# Designing a minibinder for an SH3 domain-containing protein

The target was an SH3 domain-containing protein from Alphaproteobacteria.

Target sequence: MRTVREGWTASYADPIRLSAGEAVRLTGREDIWDGHRWLWAVAPDGREGWVPDTLVVEGRAARDYSAQELTCAAGDRLTVIEELHGWVWCDNGKGSAGWVPLRCLS

Starting binder: NREEERERDRRYYRRRMERFRRKLERLREEEPDDEDAQELIRMFEELMRMIEAGEFDEDFERRYEDFRRLFHRLRPFFGTDMPPQ

Predicted starting complex, target first:
């Protein structure tokens, strides 16, 4: 469990989602943020978004991935499940989960 | 074709700029008199005008990179959290 130090608001309603083994098209756009590399990807269902560079192996998703973010408020207690490229996948215990920036957690 | 490419670029940049907009709204509220913050907001507004007009030429690319450079100079204020979305 970690406590939210600074609130976060999910900003996009239709985030990219991939299942392990799905083909992924990379457009060639990259974003490097504090040394972490993200790749712009197109899923088979047409959704687009940034994915961590380590997700794509030989043109396919190496595992399940969702870019879904979690809206949360300062003082919220979240279960931490995974940390990736400066983000933390958290579960709020109320039926919602998603990425929260590491800097937003205490 | 070129119209399709323009629409694809417009969708991409709108989505990127929305994340910047949220951070700039916080910055404007917390540092209304900061000169770098004011300049960053002005650059943002011009980029949004160009995006909506479909102006994705070399001038746009230069302005976008200038904006990103100034934004990165203020990174200690904003943190490290640009992707996902």
């Amino acid at each position: 469990m970690r406590t939210v130090r600074e609130g976060w608001t999910a900003s996009y309603a239709d985030p990219i989602r991939l299942s392990a083994g799905e083909a992924v098209r990379l457009t060639g756009r990259e974003d490097i943020w504090d040394g972490h590399r993200w790749l712009w990807a197109v899923a088979p269902d047409g959704r687009e978004g940034w994915v961590p560079d380590t997700l794509v192996v030989e043109g396919r998703a190496a595992r399940d991935y969702s870019a879904q973010e979690l809206t949360c408020a300062a003082g919220d207690r979240l279960t931490v499940i995974e940390e990736l490229h400066g983000w933390v996948w958290c579960d709020n215990g109320k039926g919602s989960a998603g990425w929260v920036p590491l800097r937003c957690l205490s | 074709n070129r119209e399709e490419e323009r629409e694809r670029d417009r969708r991409y940049y709108r989505r990127r700029m929305e994340r910047f907009r949220r951070k700039l709204e916080r910055l404007r509220e917390e540092e209304p008199d900061d000169e770098d913050a004011q300049e960053l907001i002005r650059m943002f507004e011009e980029l949004m005008r160009m995006i909506e007009a479909g102006e994705f030429d070399e001038d746009f690319e230069r302005r976008y990179e200038d904006f990103r450079r100034l934004f990165h100079r203020l990174r200690p204020f904003f943190g490290t959290d640009m992707p996902p979305q």

All structures and outcomes here were computed, not measured, so real binding may differ.

## Trial 1: D9L+R15Q

D9L+R15Q scored far below the starting design, which served as the first reference. In the binder's first helix, Asp9 had formed a salt bridge with target Arg29, while Arg15 had rested against target Tyr12 and Trp40 and hydrogen-bonded to the Glu48 backbone. The variant could not be placed reliably, so its contacts were unknown. Removing either charged side chain may have been responsible.

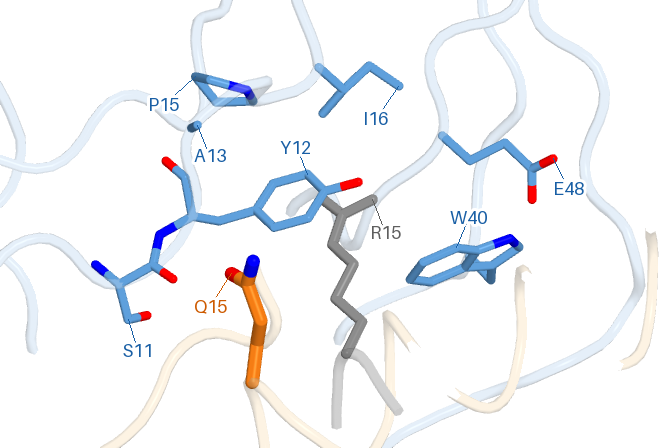
R15Q, with the old side chain in gray, the new in orange, and target residues including Tyr12, Trp40 and Glu48 in blue. In every panel, a dashed line is a polar contact in that particular model; a bond that most other predictions lack is treated as absent in the text.

## Trial 2: F78M+D81K

Predicted binding was much weaker with F78M+D81K, and the pose was uncertain. Binder Phe78 had hydrogen-bonded to target Arg103 through its backbone, which methionine could also do. Asp81, in the binder's tail, had touched target Trp8, Trp87 and Pro101 and paired with Arg103. Lysine would repel that arginine, making it the likelier, though unproven, cause.

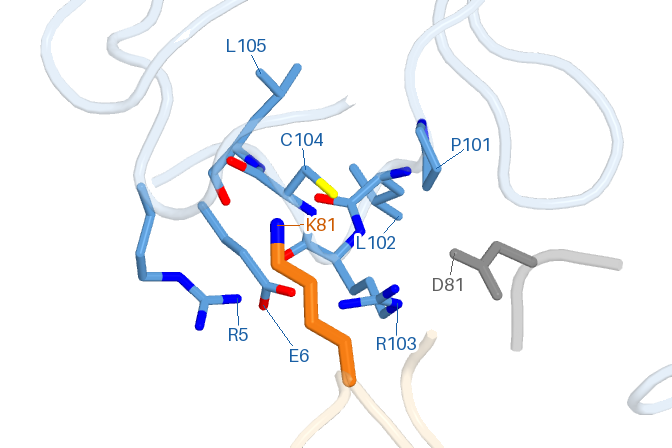
D81K laid onto the reference pose, with target Pro101 and Arg103.

## Trial 3: R15E+R19W

R15E+R19W was predicted to impair binding severely. Binder Arg19, one helical turn from Arg15, had contacted target Trp8, hydrogen-bonded to Ser11 and formed a salt bridge with Glu69. No dependable complex emerged, but tryptophan could not supply that bridge, and a glutamate at position 15 may have repelled target Glu48.

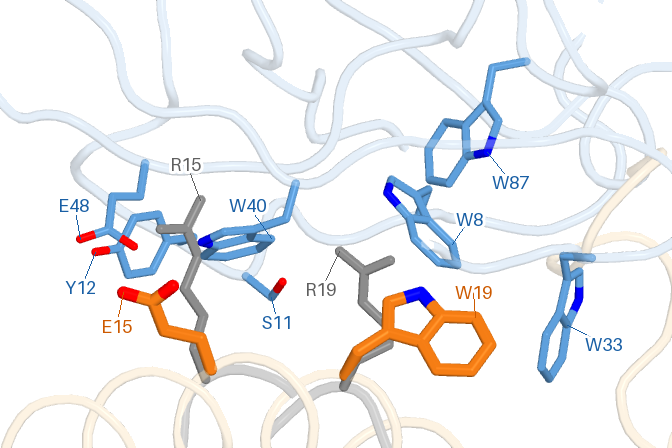
R15E+R19W laid onto the reference pose, with target Trp8, Tyr12, Trp40 and Glu48.

## Trial 4: R19Y

R19Y alone scored far below the reference and left the binder's placement unresolved. Tyrosine can cover a surface and form hydrogen bonds, but it is uncharged. This suggested that arginine's reach and its attraction to target Glu69 mattered.

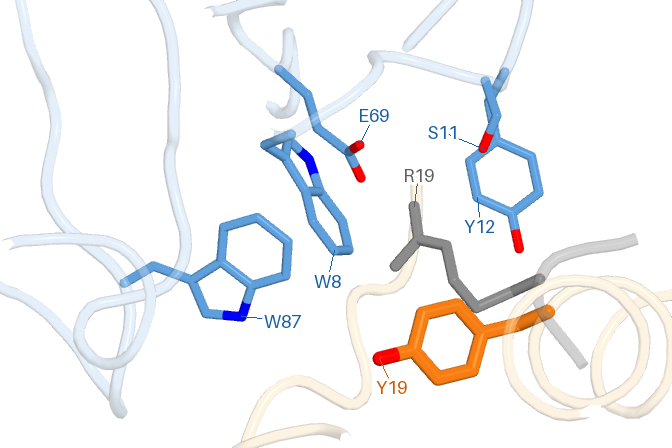
R19Y with target Trp8, Ser11 and Glu69.

## Trial 5: P84K

The predicted effect of P84K was strongly negative. This tail proline had nestled among target Trp38, Ala67, Trp87 and Trp99. Its compact, rigid ring suits aromatic surfaces, whereas lysine is flexible and costly to remove from water. That mismatch plausibly explained why no convincing pose was found.

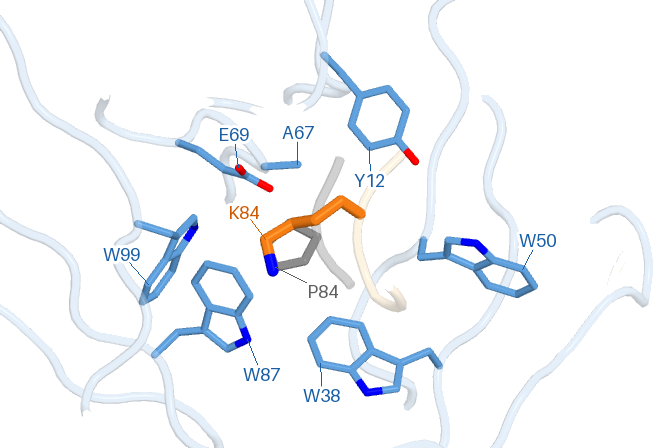
P84K with target Trp38, Ala67, Trp87 and Trp99.

## Trial 6: Y12G+R75H

With Y12G+R75H, predicted binding was far weaker and the new contacts could not be established. Binder Tyr12 had covered target Arg29, Trp40 and Trp50, and Arg75, in the third helix, had paired with target Asp34. Glycine removes the aromatic surface and tends to destabilize helices, although this trial could not separate the two changes.

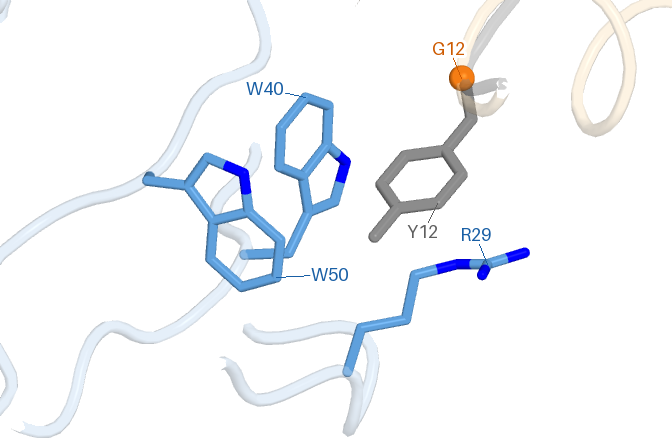
Y12G laid onto the reference pose, with target Arg29, Trp40 and Trp50.

## Trial 7: R16N+T80G

R16N+T80G was predicted to improve binding and became the reference. In the first helix, Arg16 had touched target Trp50 and formed a salt bridge with Asp31. Asn16 gave up the bridge but stayed against Trp50 and added a hydrogen bond to it. In the tail, Thr80 had leaned on target Asp34, whereas Gly80 only grazed Asp34 and Arg103. Either the new bond or glycine's backbone freedom could have helped.

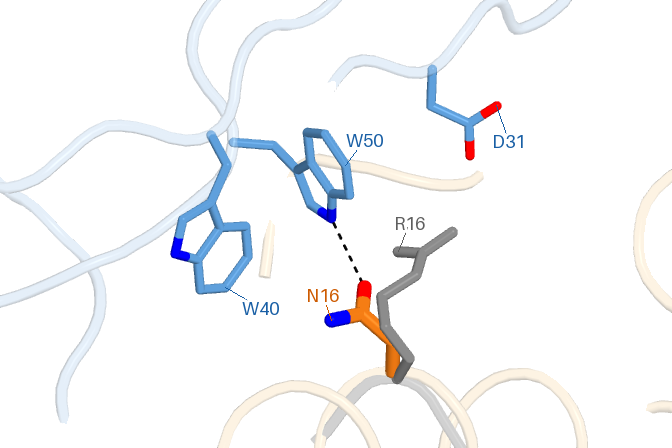
R16N with target Asp31, Trp40 and Trp50.

## Trial 8: F20I+R68M

F20I+R68M scored far below the new reference, without a trustworthy pose. Binder Phe20 had made no consistent target contact, while Arg68, in the third helix, had formed a salt bridge with target Asp31. Losing that bridge was one plausible cause, but branched isoleucine might also have disturbed the first helix.

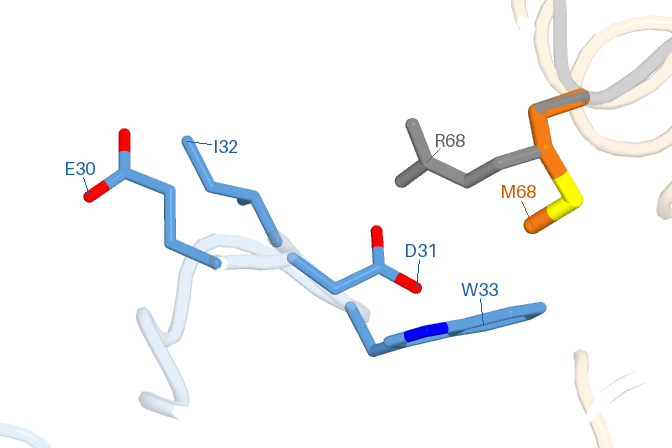
R68M laid onto the reference pose, with target Asp31 and Trp33.

## Trial 9: R19H+P84L

R19H+P84L had a large negative predicted effect. It replaced the binder's partner for target Glu69 with a shorter, mostly neutral residue and removed the proline from the target's tryptophan pocket. The pose was unreliable, and either change could have sufficed, since both positions had already been sensitive alone.

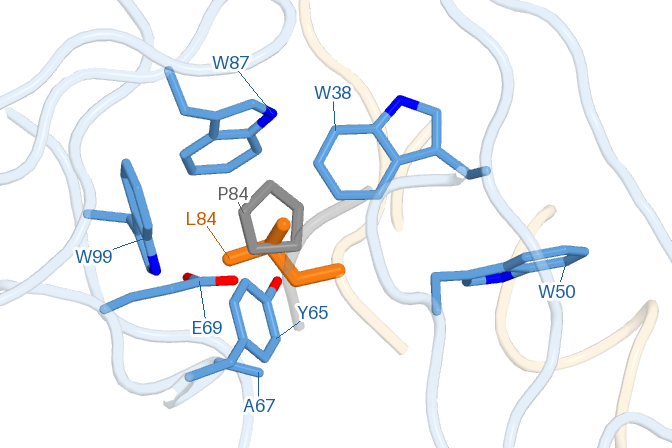
P84L with target Trp38, Trp87 and Trp99.

## Trial 10: R75H

Predicted binding was stronger with R75H, which was carried forward. Like the arginine, binder His75 lay against target Trp33, but a hydrogen bond replaced the salt bridge to Asp34. A compact polar ring may have suited this aromatic and acidic patch better. The result also pointed to Y12G as the problem in trial 6, although the background differed.

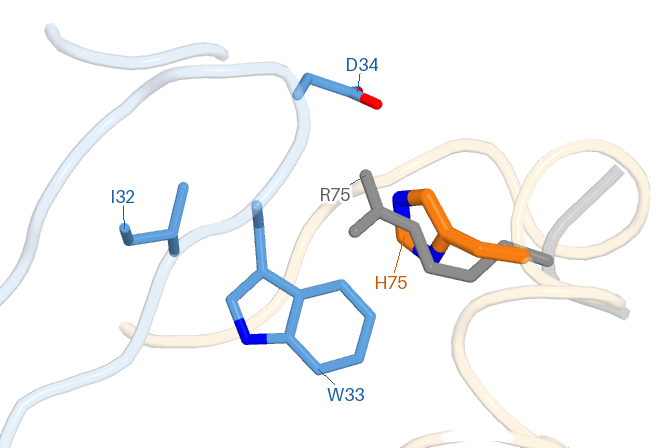
R75H with target Ile32, Trp33 and Asp34.

## Trial 11: R15H+F20I

R15H+F20I was predicted to impair binding greatly. Binder His15 still met target Tyr12 but lost Trp40 and the hydrogen bond to the Glu48 backbone. Binder Phe20 touched target Trp33 in this reference, and Ile20 made no lasting contact. Binder Arg22 also lost its hold on target Thr9 and Ser11. A new backbone hydrogen bond from Pro83 to target Trp87 evidently did not compensate.

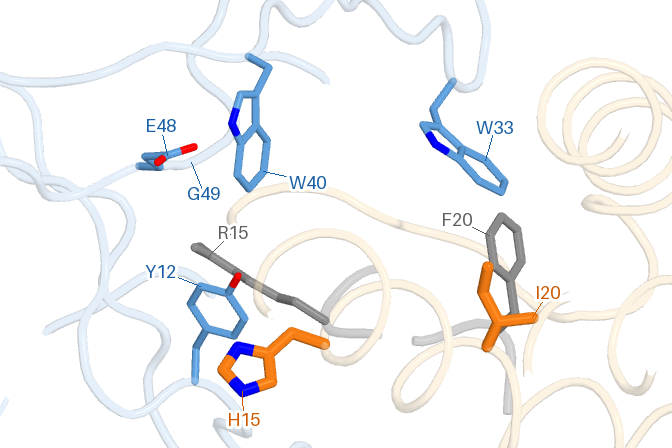
R15H+F20I with target Tyr12, Trp33, Trp40 and Glu48.

## Trial 12: N16R+D81A

N16R+D81A scored far below the reference and gave no clear binding arrangement. The first change removed the asparagine that hydrogen-bonded to target Trp50. The second removed an aspartate that touched target Trp87 and Pro101 and paired with Arg103. Because the starting design had accommodated Arg16, suspicion fell mainly on losing Asp81, as in trial 2.

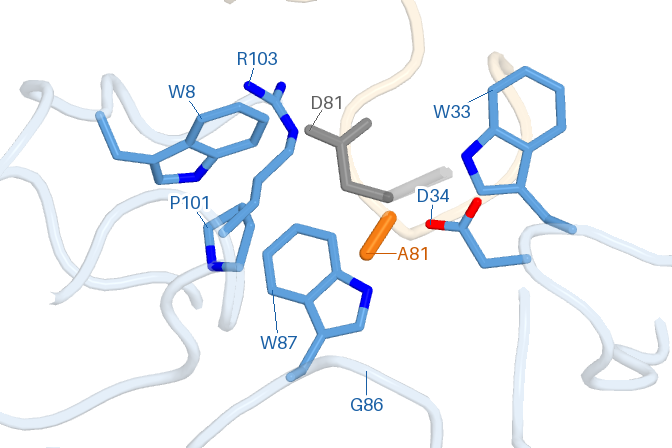
D81A with target Trp87, Pro101 and Arg103.

## Trial 13: Y12F+E18R

The predicted effect of Y12F+E18R was strongly positive, and the pair joined the reference. Binder Phe12 kept the contacts with target Arg29, Trp40 and Trp50, so the hydroxyl appeared dispensable. Glu18 had lacked a regular partner, whereas Arg18 reached from the first helix to lie against target Tyr12 and hydrogen-bond to the Ser11 backbone.

The backbones of binder Arg15 and Arg19 also gained hydrogen bonds to target Tyr12, while some contacts disappeared, including the bond from Arg15 to target Glu48. The added contacts made E18R the more obvious explanation, but neither change was tested alone.

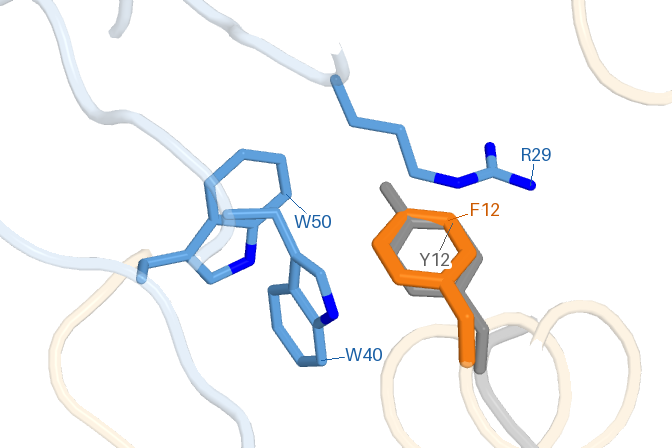
Y12F with target Arg29, Trp40 and Trp50.

## Trial 14: R15H

On its own, R15H made predicted binding much weaker. Binder Arg15 had spanned target Tyr12 and Trp40, with hydrogen bonds to Tyr12 and the Asp14 backbone. His15 retained only Trp40, and the backbone bond from binder Arg19 to target Tyr12 vanished too. Histidine probably lacked the length and hydrogen-bond donors to sustain this network.

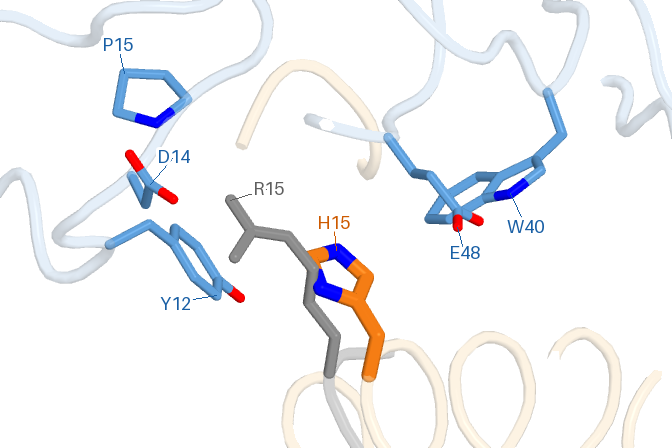
R15H with target Tyr12, Asp14 and Trp40.

## Trial 15: R15H+R26K

R15H+R26K scored far below the reference. Here binder His15 touched both target Tyr12 and Trp40 but made neither of arginine's hydrogen bonds, suggesting that aromatic contact was not enough. Further along the helix, Lys26 lost Arg26's salt bridge to target Glu6, along with its proximity to the like-charged Arg103. Since R15H was damaging alone, the contribution of R26K remained unclear.

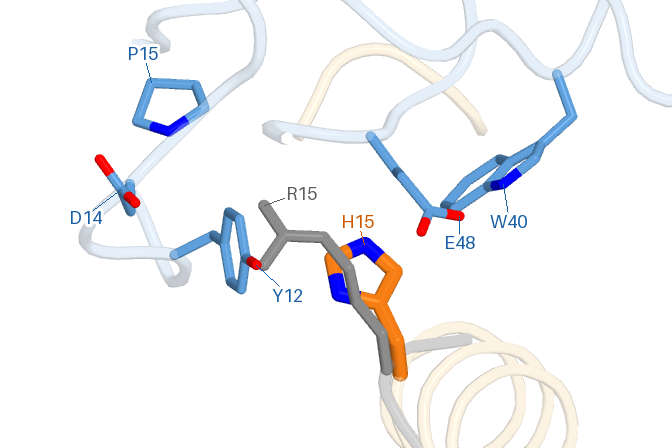
R15H beside target Tyr12, Pro15 and Trp40.

## Trial 16: R15H+F78H

Predicted binding was far weaker for R15H+F78H. His15 again kept the aromatic contacts without the hydrogen bonds. At the end of the third helix, Phe78 had only brushed target Arg103, and His78 found no stable partner. Contacts gained elsewhere, including binder Asp81 with target Trp8, did not rescue the design, and R15H probably explained much of the loss.

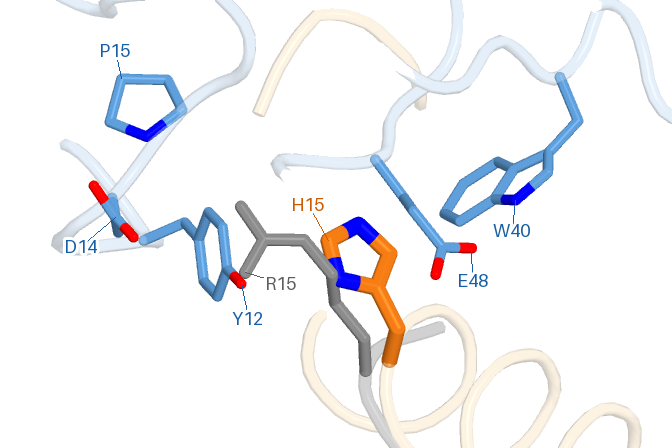
R15H near target Tyr12, Asp14 and Trp40.

## Trial 17: R15H+H75R

R15H+H75R was predicted to impair binding sharply. Binder Arg75 regained its salt bridge with target Asp34 but gave up histidine's contact with Trp33, while His15 again lacked the bonds to target Tyr12 and Asp14. Restoring a charge pair on the third helix apparently could not offset these losses.

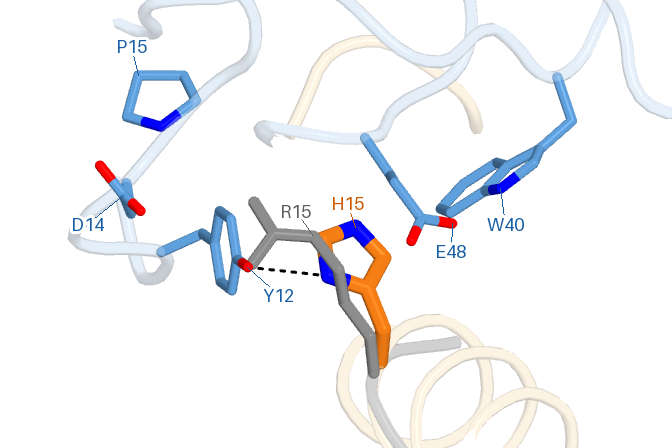
R15H among target Tyr12, Asp14, Trp40 and Glu48.

## Trial 18: E55R+H75R

E55R+H75R scored far below the reference. Binder position 55, in a loop, had no persistent target contact before or after, and position 75 stayed against target Trp33, so the local contacts did not explain the drop. Elsewhere, binder Arg18 and Arg19 lost contact with target Tyr12, suggesting an indirect shift that either change could have caused.

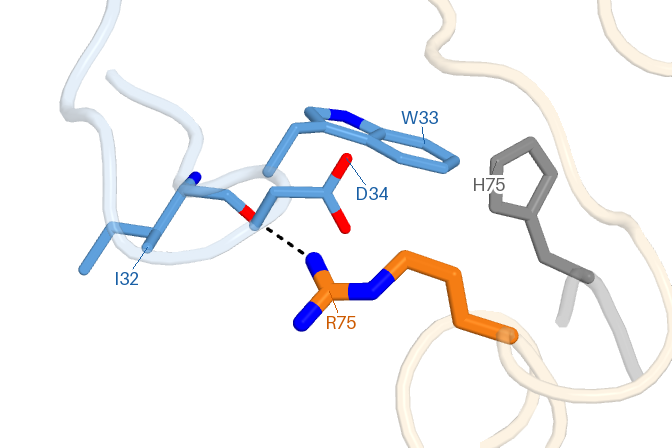
H75R with target Ile32, Trp33 and Asp34.

## The final design and what the target wants

The best design came from trial 13. It carried Y12F+R16N+E18R+R75H+T80G and scored far above the start, with a confidently predicted interface.

Final binder: NREEERERDRRFYRRNMRRFRRKLERLREEEPDDEDAQELIRMFEELMRMIEAGEFDEDFERRYEDFRRLFHRLHPFFGGDMPPQ

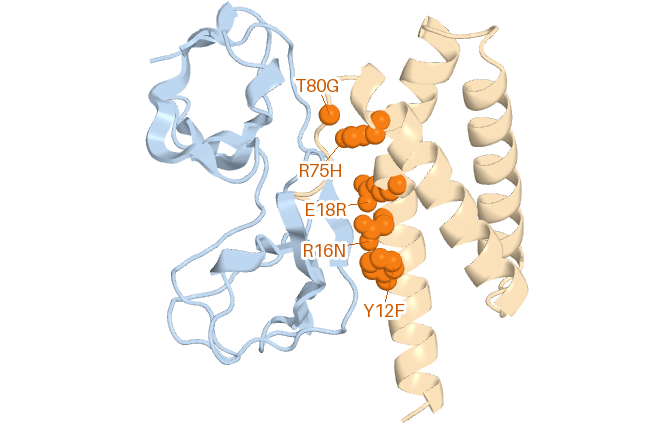
The whole final complex, with the target in pale blue, the binder in pale orange and side chains that differ from the start as orange spheres.

On the binder's first helix, the predictions favored an aromatic ring at position 12 against target Trp40 and Trp50, arginine at 15 beside target Tyr12 and Trp40, and arginine at 19 paired with target Glu69. Single changes supported both arginines. Phe12, Asn16 and Arg18 belonged to the best design, but each arrived as half of a pair.

On the third helix, they favored histidine over arginine at 75 against target Trp33, and probably a positive charge at 68 facing target Asp31. In the tail, they favored proline at 84 in the tryptophan pocket and probably an acidic residue at 81 beside target Arg103, with glycine accepted at 80.

The changes to avoid were replacing Arg15, Arg19 or Pro84 and, on less direct evidence, stripping the ring from position 12 or the charge from 81. Salt bridges alone were a poor guide, since predicted binding improved in trials that traded one for a hydrogen bond from a shorter side chain lying against a target tryptophan.